Q: What surface of the target does this nanobody cover?

A: It lies across a beta sheet of an HPF/RaiA family ribosome-associated protein from Actinomadura, reaching a neighboring loop and helix. The surface mixes nonpolar and polar residues with several arginines.

Q: Here is the target: MPAIAPDELDIQFTTTKDVSREDVRRARENVARALAHAPRPVLFAKAALSVLHDPAVPRPYLVSFRVDLDGLPLNAHAAAASMQEAISLAGTRLRARVESTAHYKDTRTARR

And the starting nanobody: DVQLVESGGGLVQPGGSLRLSCAASGRTFSIDAMGWFRQAPGKEREFIGAILWDDGITYYAVSEKGRFTISRDNSKNTLYLQMNSLRPEDTAVYYCAANIFFTGDTSDSAYDYWGQGTLVTVSS

This is the structural model for those sequences.
């Protein structure tokens, strides 16, 4: 299966004001890596990088990834003490879910 | 698809407590966050709070004053809302909602799946 280059992946980003271009680049790379061996075509990918501005929240950096593997939605998220850590953890979680999908049979009955 | 079913609503006296439950079924592994909303008669639906499903981190609307607590039980795929010190103005239909892509947006348009709601009436 061919790897998806980061700049070839159509990812819709949603970011808060505090998110750097470097963090966006890291998130793009993490999503592309998680999808490198996806068992189905990637129809779209979305990424949200945000910072909560509540000082009572101990892990205010939030990352969410959502991908559609030919009609199968997969998502992963993480909260962390830094944006870099949240990106890395969410990417790891996304990859694990992609790999779990590859272990399931590709046969399903139609739903009413 | 994810199905959400709320329970636990009813009539309660001012100052009382009530715990709402929301059972999730279906493709629950795709849930990013679950949350609670309410809609009082003649008002827009308002956000109460939410929980990030994997991390268990909760956050509440800025207007929330600490009377409500959100929690979850992952083994049962169930979300809870504990409401204490209830007042007549808490009378509303309470909705459970879930999304598969959490952006921090607290509007109802950010949520993909909804329960049918459970009525809470606070009256003497």
């Amino acid at each position: 299966m061919p790897a998806i280059a980061p700049d070839e992946l159509d990812i819709q980003f949603t970011t808060t004001k505090d998110v750097s271009r470097e963090d966006v680049r890291r998130a793009r790379e993490n999503v592309a890596r998680a999808l490198a061996h996806a068992p189905r075509p990637v129809l779209f990918a979305k990424a949200a990088l945000s910072v909560l501005h509540d000082p009572a929240v101990p892990r205010p950096y939030l990352v969410s990834f959502r991908v559609d593997l030919d009609g199968l939605p997969l998502n992963a998220h993480a909260a962390a003490a830094s944006m870099q850590e949240a990106i890395s953890l969410a990417g790891t979680r996304l990859r694990a879910r992609v790999e779990s999908t590859a272990h399931y049979k590709d046969t399903r009955t139609a739903r009413r | 698809d994810v199905q959400l079913v709320e329970s636990g609503g009813g009539l309660v006296q001012p100052g009382g407590s009530l715990r709402l439950s929301c059972a999730a079924s279906g493709r629950t592994f795709s849930i990013d966050a679950m949350g609670w909303f309410r809609q009082a008669p003649g008002k827009e639906r308002e956000f109460i709070g939410a929980i990030l499903w994997d991390d268990g981190i909760t956050y509440y609307a800025v207007s929330e004053k600490g009377r409500f607590t959100i929690s979850r039980d992952n083994s049962k795929n169930t979300l809870y809302l504990q409401m204490n010190s209830l007042r007549p103005e808490d009378t509303a239909v309470y909705y459970c909602a879930a999304n598969i892509f959490f952006t921090g947006d607290t509007s109802d348009s950010a949520y993909d799946y909804w329960g049918q709601g459970t009525l809470v009436t606070v009256s003497s």

How are mutations judged?

A: All structures and binding changes here are computed, with no laboratory measurement. Each variant is built on the best design so far, the incumbent, and compared with it. Mutations are always in the nanobody, and numbering is sequential along each chain.

Q: What comes of serine 30 to threonine with phenylalanine 101 to tryptophan?

A: The pair is computed to be unfavorable. In the incumbent, the backbone of Ser30 in CDR1 hydrogen-bonds to target Asn75, while Phe101 in CDR3 rests across two target strands, Lys46 to Ala48 and Ser64 to Arg66. Tryptophan may be too bulky there, but the variant cannot be placed reliably.

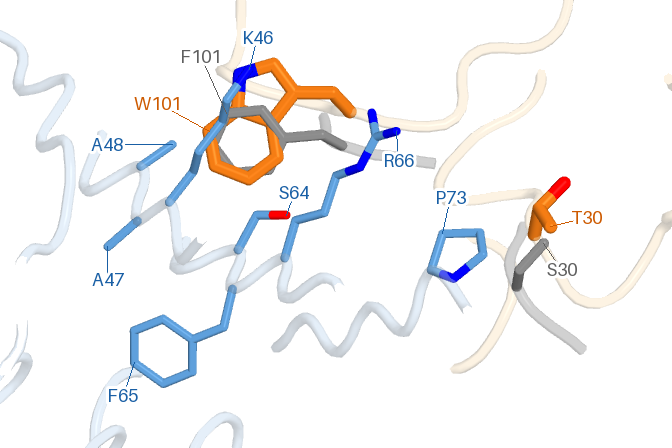
Serine 30 to threonine and phenylalanine 101 to tryptophan, with old side chains gray, new ones orange, and target residues including Ala48 and Arg66 blue. Here and below, any dashes link polar atoms that lie close in one sampled model; the text follows the consensus of the predictions, so the two can differ.

Q: And arginine 27 to lysine?

A: Predicted binding is essentially unchanged, so the incumbent stays. Arg27 in CDR1 only grazes target Arg108, and lysine finds no lasting partner. The pose shifts, trading contacts around target Ser64, Arg66 and His77 without net benefit.

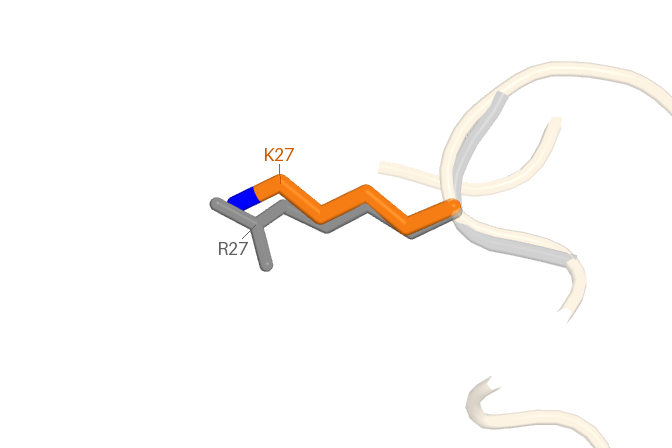
Arginine 27 to lysine, with the old binder overlaid on the new pose and no target residue near enough to draw.

Q: What about arginine 27 to tyrosine with aspartate 32 to glutamate?

A: This is expected to be a weaker binder. Asp32 in CDR1 hydrogen-bonds to target Ser64, Asn75 and His77, and a longer acid might crowd them. The variant's pose is uncertain, however, and the tyrosine could also contribute.

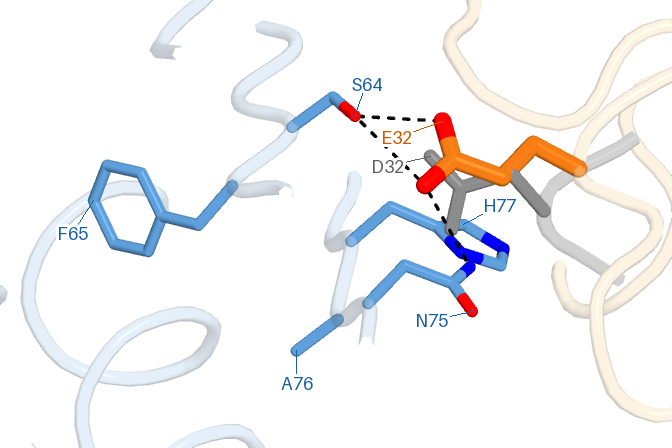
Aspartate 32 to glutamate, beside target Ser64, Asn75 and His77.

Q: How does serine 30 to glycine fare with phenylalanine 101 to arginine?

A: It is computed to be strongly unfavorable, and no dependable pose emerges. Arginine replaces a well-packed ring with positive charge near target Lys46 and Arg66, plausibly causing repulsion. Glycine may also loosen CDR1.

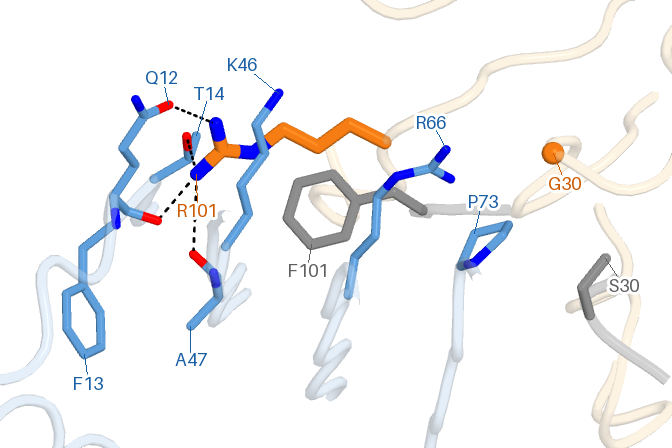
Serine 30 to glycine and phenylalanine 101 to arginine, with target Thr14, Lys46 and Arg66.

Q: Isoleucine 100 to tryptophan, plus phenylalanine 101 to tyrosine?

A: A weaker binder is expected. Ile100 lies against target Arg66, as does Phe101. Extra bulk or a hydroxyl may disturb that fit, though the new contacts cannot be established.

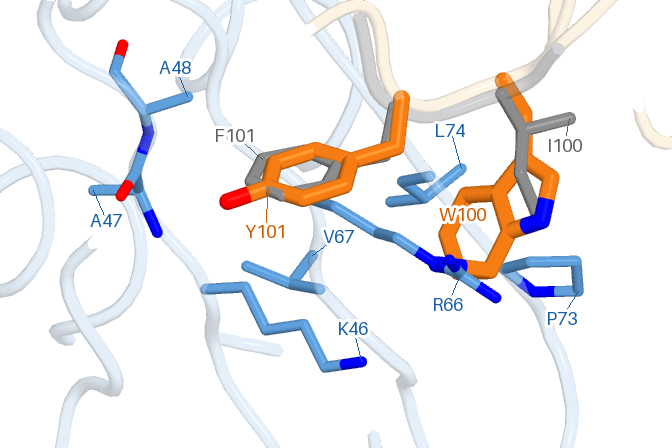
Isoleucine 100 to tryptophan and phenylalanine 101 to tyrosine, near target Ala48, Arg66 and Pro73.

Q: What follows from aspartate 32 to glutamine with leucine 52 to serine?

A: The variant is expected to be a much weaker binder. Its placement is unresolved, but serine presumably gives up the nonpolar contact between Leu52 in CDR2 and target Leu62, while glutamine needs more room near target His77.

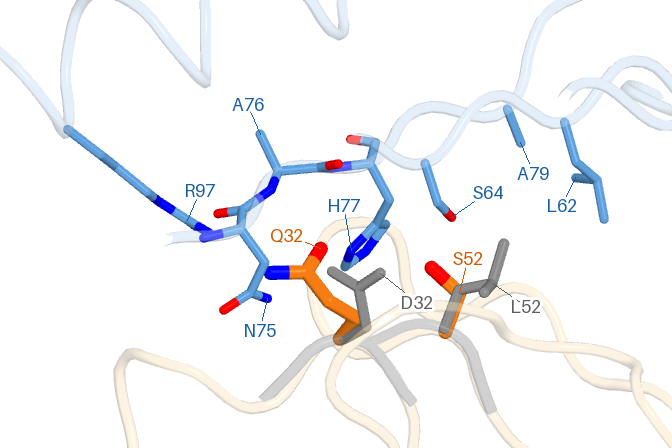
Aspartate 32 to glutamine and leucine 52 to serine, overlaid on the earlier pose, with target Leu62, Ser64 and His77.

Q: And aspartate 32 to glycine?

A: This mutation is computed to be strongly favorable, and the variant becomes the incumbent. Aspartate's hydrogen bonds vanish, and glycine just brushes target His77. The backbone of binder Ser30 switches from target Asn75 to His77, while binder Asp54 eases off His77. Perhaps the aspartate's bonds do not repay the cost of fitting it in and stripping away its water, or glycine lets the loop settle better.

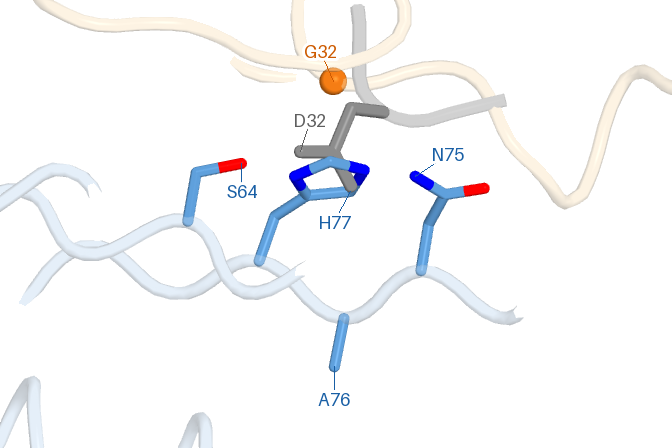
Aspartate 32 to glycine, facing target Ser64, Asn75 and His77.

Q: What of phenylalanine 29 to serine with isoleucine 57 to valine?

A: A stronger binder is expected, and both mutations carry forward. Position 29 in CDR1 keeps its backbone hydrogen bond to target Arg97. In CDR2, valine retains isoleucine's contact with target Arg59 and adds Ala79. That suggests a snugger fit, although either mutation could be responsible.

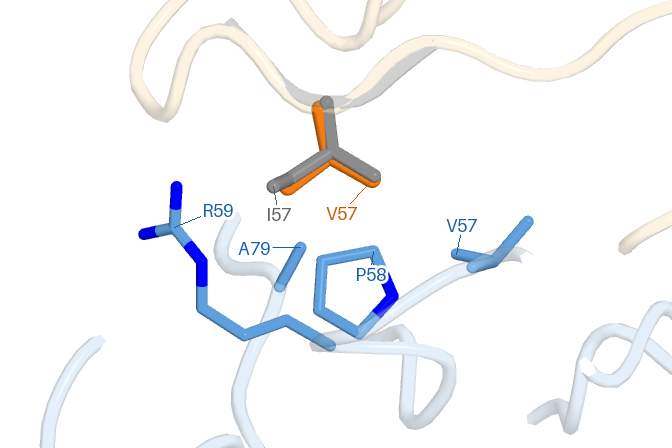
Isoleucine 57 to valine, with target Pro58, Arg59 and Ala79.

Q: How about glycine 32 to aspartate with phenylalanine 102 to isoleucine?

A: Together they are computed to be unfavorable. Aspartate bonds to target Ser64 and His77 again, but binder Ser30 loses its bond to His77, and binder Leu52 moves from target Leu62 toward Ala79. In CDR3, isoleucine keeps phenylalanine's contact with target Leu62 but lacks its backbone bond to Ser64.

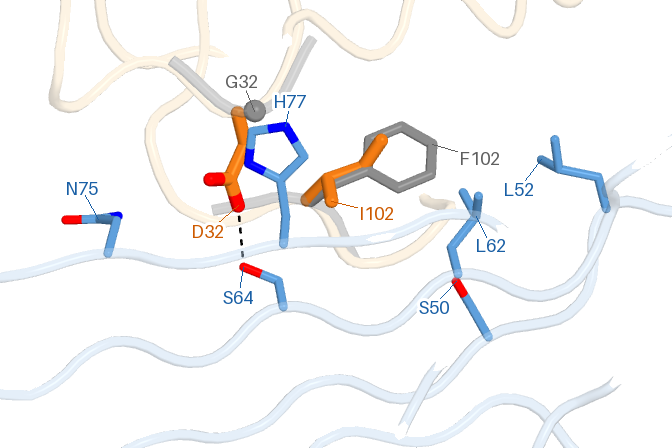
Glycine 32 to aspartate and phenylalanine 102 to isoleucine, with target Leu62, Ser64 and His77.

Q: Aspartate 55 to phenylalanine, together with isoleucine 100 to asparagine?

A: The result is expected to be a far weaker binder. Asp55 in CDR2 forms a salt bridge with target Arg93 and hydrogen bonds with Arg59 and the Ala79 backbone. Phenylalanine lies along target His77 to Ala79 without those bonds, and binder Val57 loses touch with Ala79. Asn100 gains a hydrogen bond to target Arg66, which apparently cannot compensate.

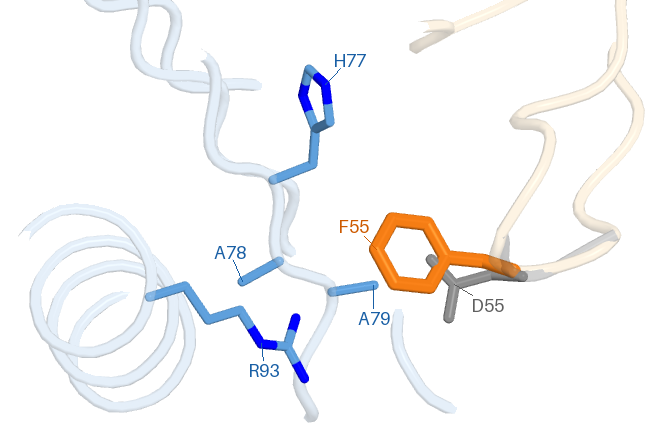
Aspartate 55 to phenylalanine, with the old binder overlaid on the new pose, near target His77, Ala79 and Arg93.

Q: What happens with aspartate 54 to tyrosine and glycine 104 to histidine?

A: They are computed to be highly unfavorable. Asp54 in CDR2 only skims target His77, Arg93 and Arg97, and Gly104 in CDR3 skims target Ser50. Such light contacts do not explain the drop. Crowding is possible, but there is no trustworthy pose to show it.

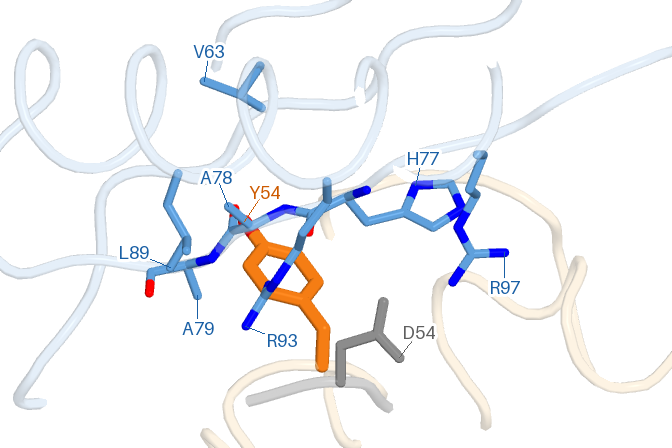
Aspartate 54 to tyrosine, overlaid on the earlier pose, with target His77, Arg93 and Arg97.

Q: And aspartate 54 to glutamate with tyrosine 59 to phenylalanine?

A: These are computed to be roughly neutral, and neither is kept. The longer acid forms salt bridges with Arg93 and Arg97 on the target helix, while either ring at CDR2 position 59 touches target Leu52. Competition from water may leave the new bridges with little net value.

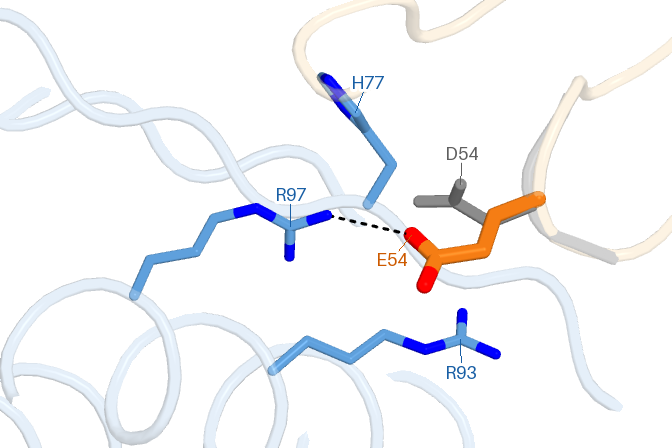
Aspartate 54 to glutamate, beside target His77, Arg93 and Arg97.

Q: What about glycine 32 to asparagine with isoleucine 100 to glutamine?

A: A much weaker binder is expected. Where the incumbent makes only glancing contacts, Asn32 hydrogen-bonds to target Ser64 and His77, and Gln100 to target Arg66. Yet binder Ser30 again loses its backbone bond to His77, suggesting that a side chain at 32 interferes with how CDR1 sits.

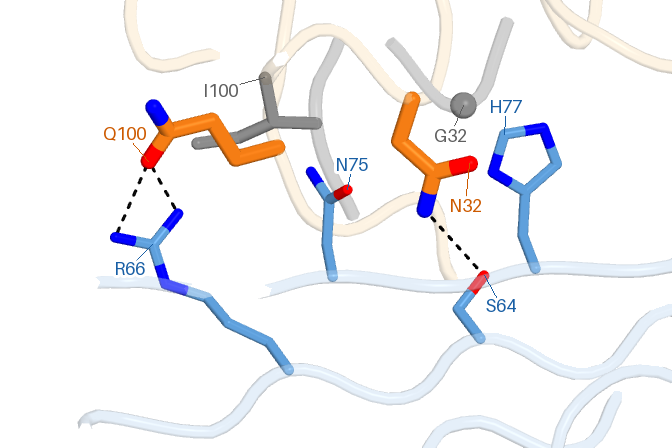
Glycine 32 to asparagine and isoleucine 100 to glutamine, with target Ser64, Arg66 and His77.

Q: Leucine 52 to isoleucine, with isoleucine 100 to serine?

A: This pair is computed to be favorable and joins the incumbent. Ile52 keeps the contact with target Leu62 and adds Ala79. Ser100 replaces faint contacts with a hydrogen bond to target Arg66 and a backbone bond to Asn75, and binder Phe102 now presses against target Ser64. Asparagine and glutamine also reach Arg66, so that bond alone is an unlikely explanation; serine's small size or isoleucine's packing may matter more.

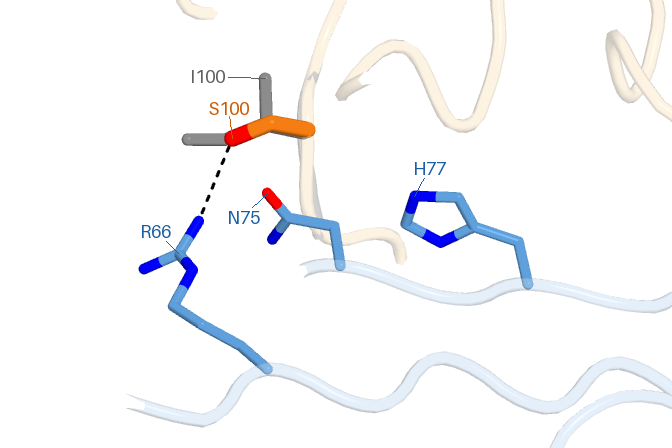
Isoleucine 100 to serine, near target Arg66, Asn75 and His77.

Q: How do aspartate 54 to glutamine and aspartate 55 to valine fare?

A: They are computed to be very unfavorable. In this incumbent, Asp54 pairs with target Arg97 and Asp55 with Arg93, and both salt bridges disappear. Glutamine rests on target His77, while valine still touches Ala78 and Ala79 but cannot bond to the latter's backbone. Binder Ile52 also loses Ala79. The missing negative charge is a likely cause.

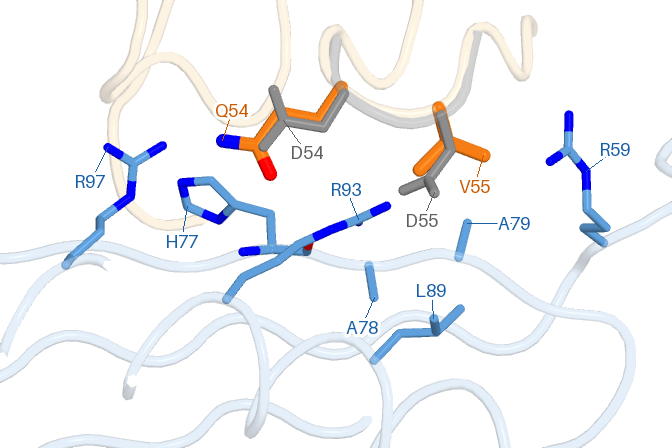
Aspartate 54 to glutamine and aspartate 55 to valine, with target His77, Ala79, Arg93 and Arg97.

Q: And valine 57 to alanine with phenylalanine 102 to tyrosine?

A: This variant is expected to be a far weaker binder. Alanine keeps target Arg59 but falls short of Ala79. Phe102 contacts target Leu62, Val63, Ser64 and His77, whereas tyrosine retains only Leu62 and loses the backbone bond to Ser64, perhaps because its hydroxyl does not fit. A new salt bridge between binder Lys65 and target Asp54 does not rescue it.

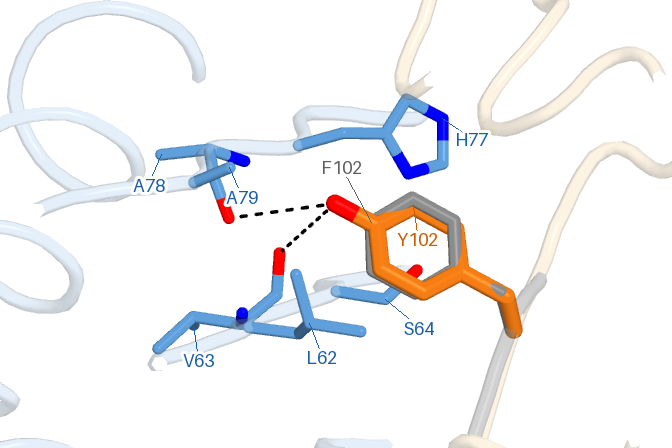
Phenylalanine 102 to tyrosine, among target Leu62, Val63, Ser64 and His77.

Q: Which design is best overall?

A: The one carrying phenylalanine 29 to serine, aspartate 32 to glycine, leucine 52 to isoleucine, isoleucine 57 to valine and isoleucine 100 to serine. It is expected to be a much stronger binder than the start, and its interface is modelled with confidence.

Its sequence is: DVQLVESGGGLVQPGGSLRLSCAASGRTSSIGAMGWFRQAPGKEREFIGAIIWDDGVTYYAVSEKGRFTISRDNSKNTLYLQMNSLRPEDTAVYYCAANSFFTGDTSDSAYDYWGQGTLVTVSS

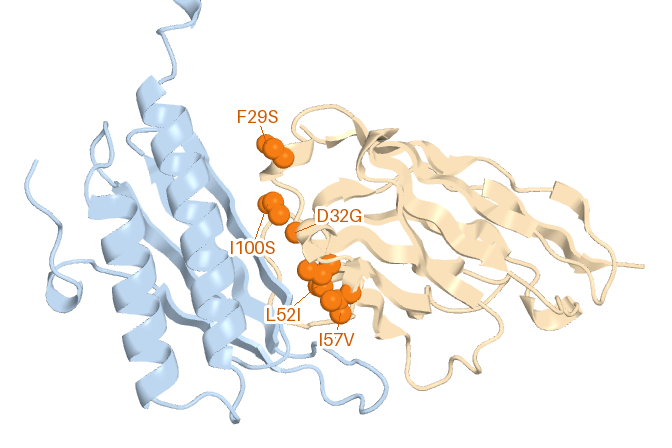
The final complex, with the target pale blue, the binder pale orange and side chains that differ from the start as orange spheres.

Q: So what does this target want from a binder?

A: The predictions favor phenylalanines at binder positions 101 and 102 against the sheet, and branched nonpolar residues at 52 and 57 around target Ala79. They favor acids facing the helix arginines, with aspartate at 55 and aspartate or glutamate at 54. Near target Asn75 and His77 they favor small residues: serine at 100 and especially glycine at 32, the only gain isolated by a single mutation.

They argue against replacing those phenylalanines, removing the CDR2 acids or filling position 32 with an acid or amide, though most of that evidence comes from paired mutations. On this surface, a close modelled fit appears to count for more than extra hydrogen bonds.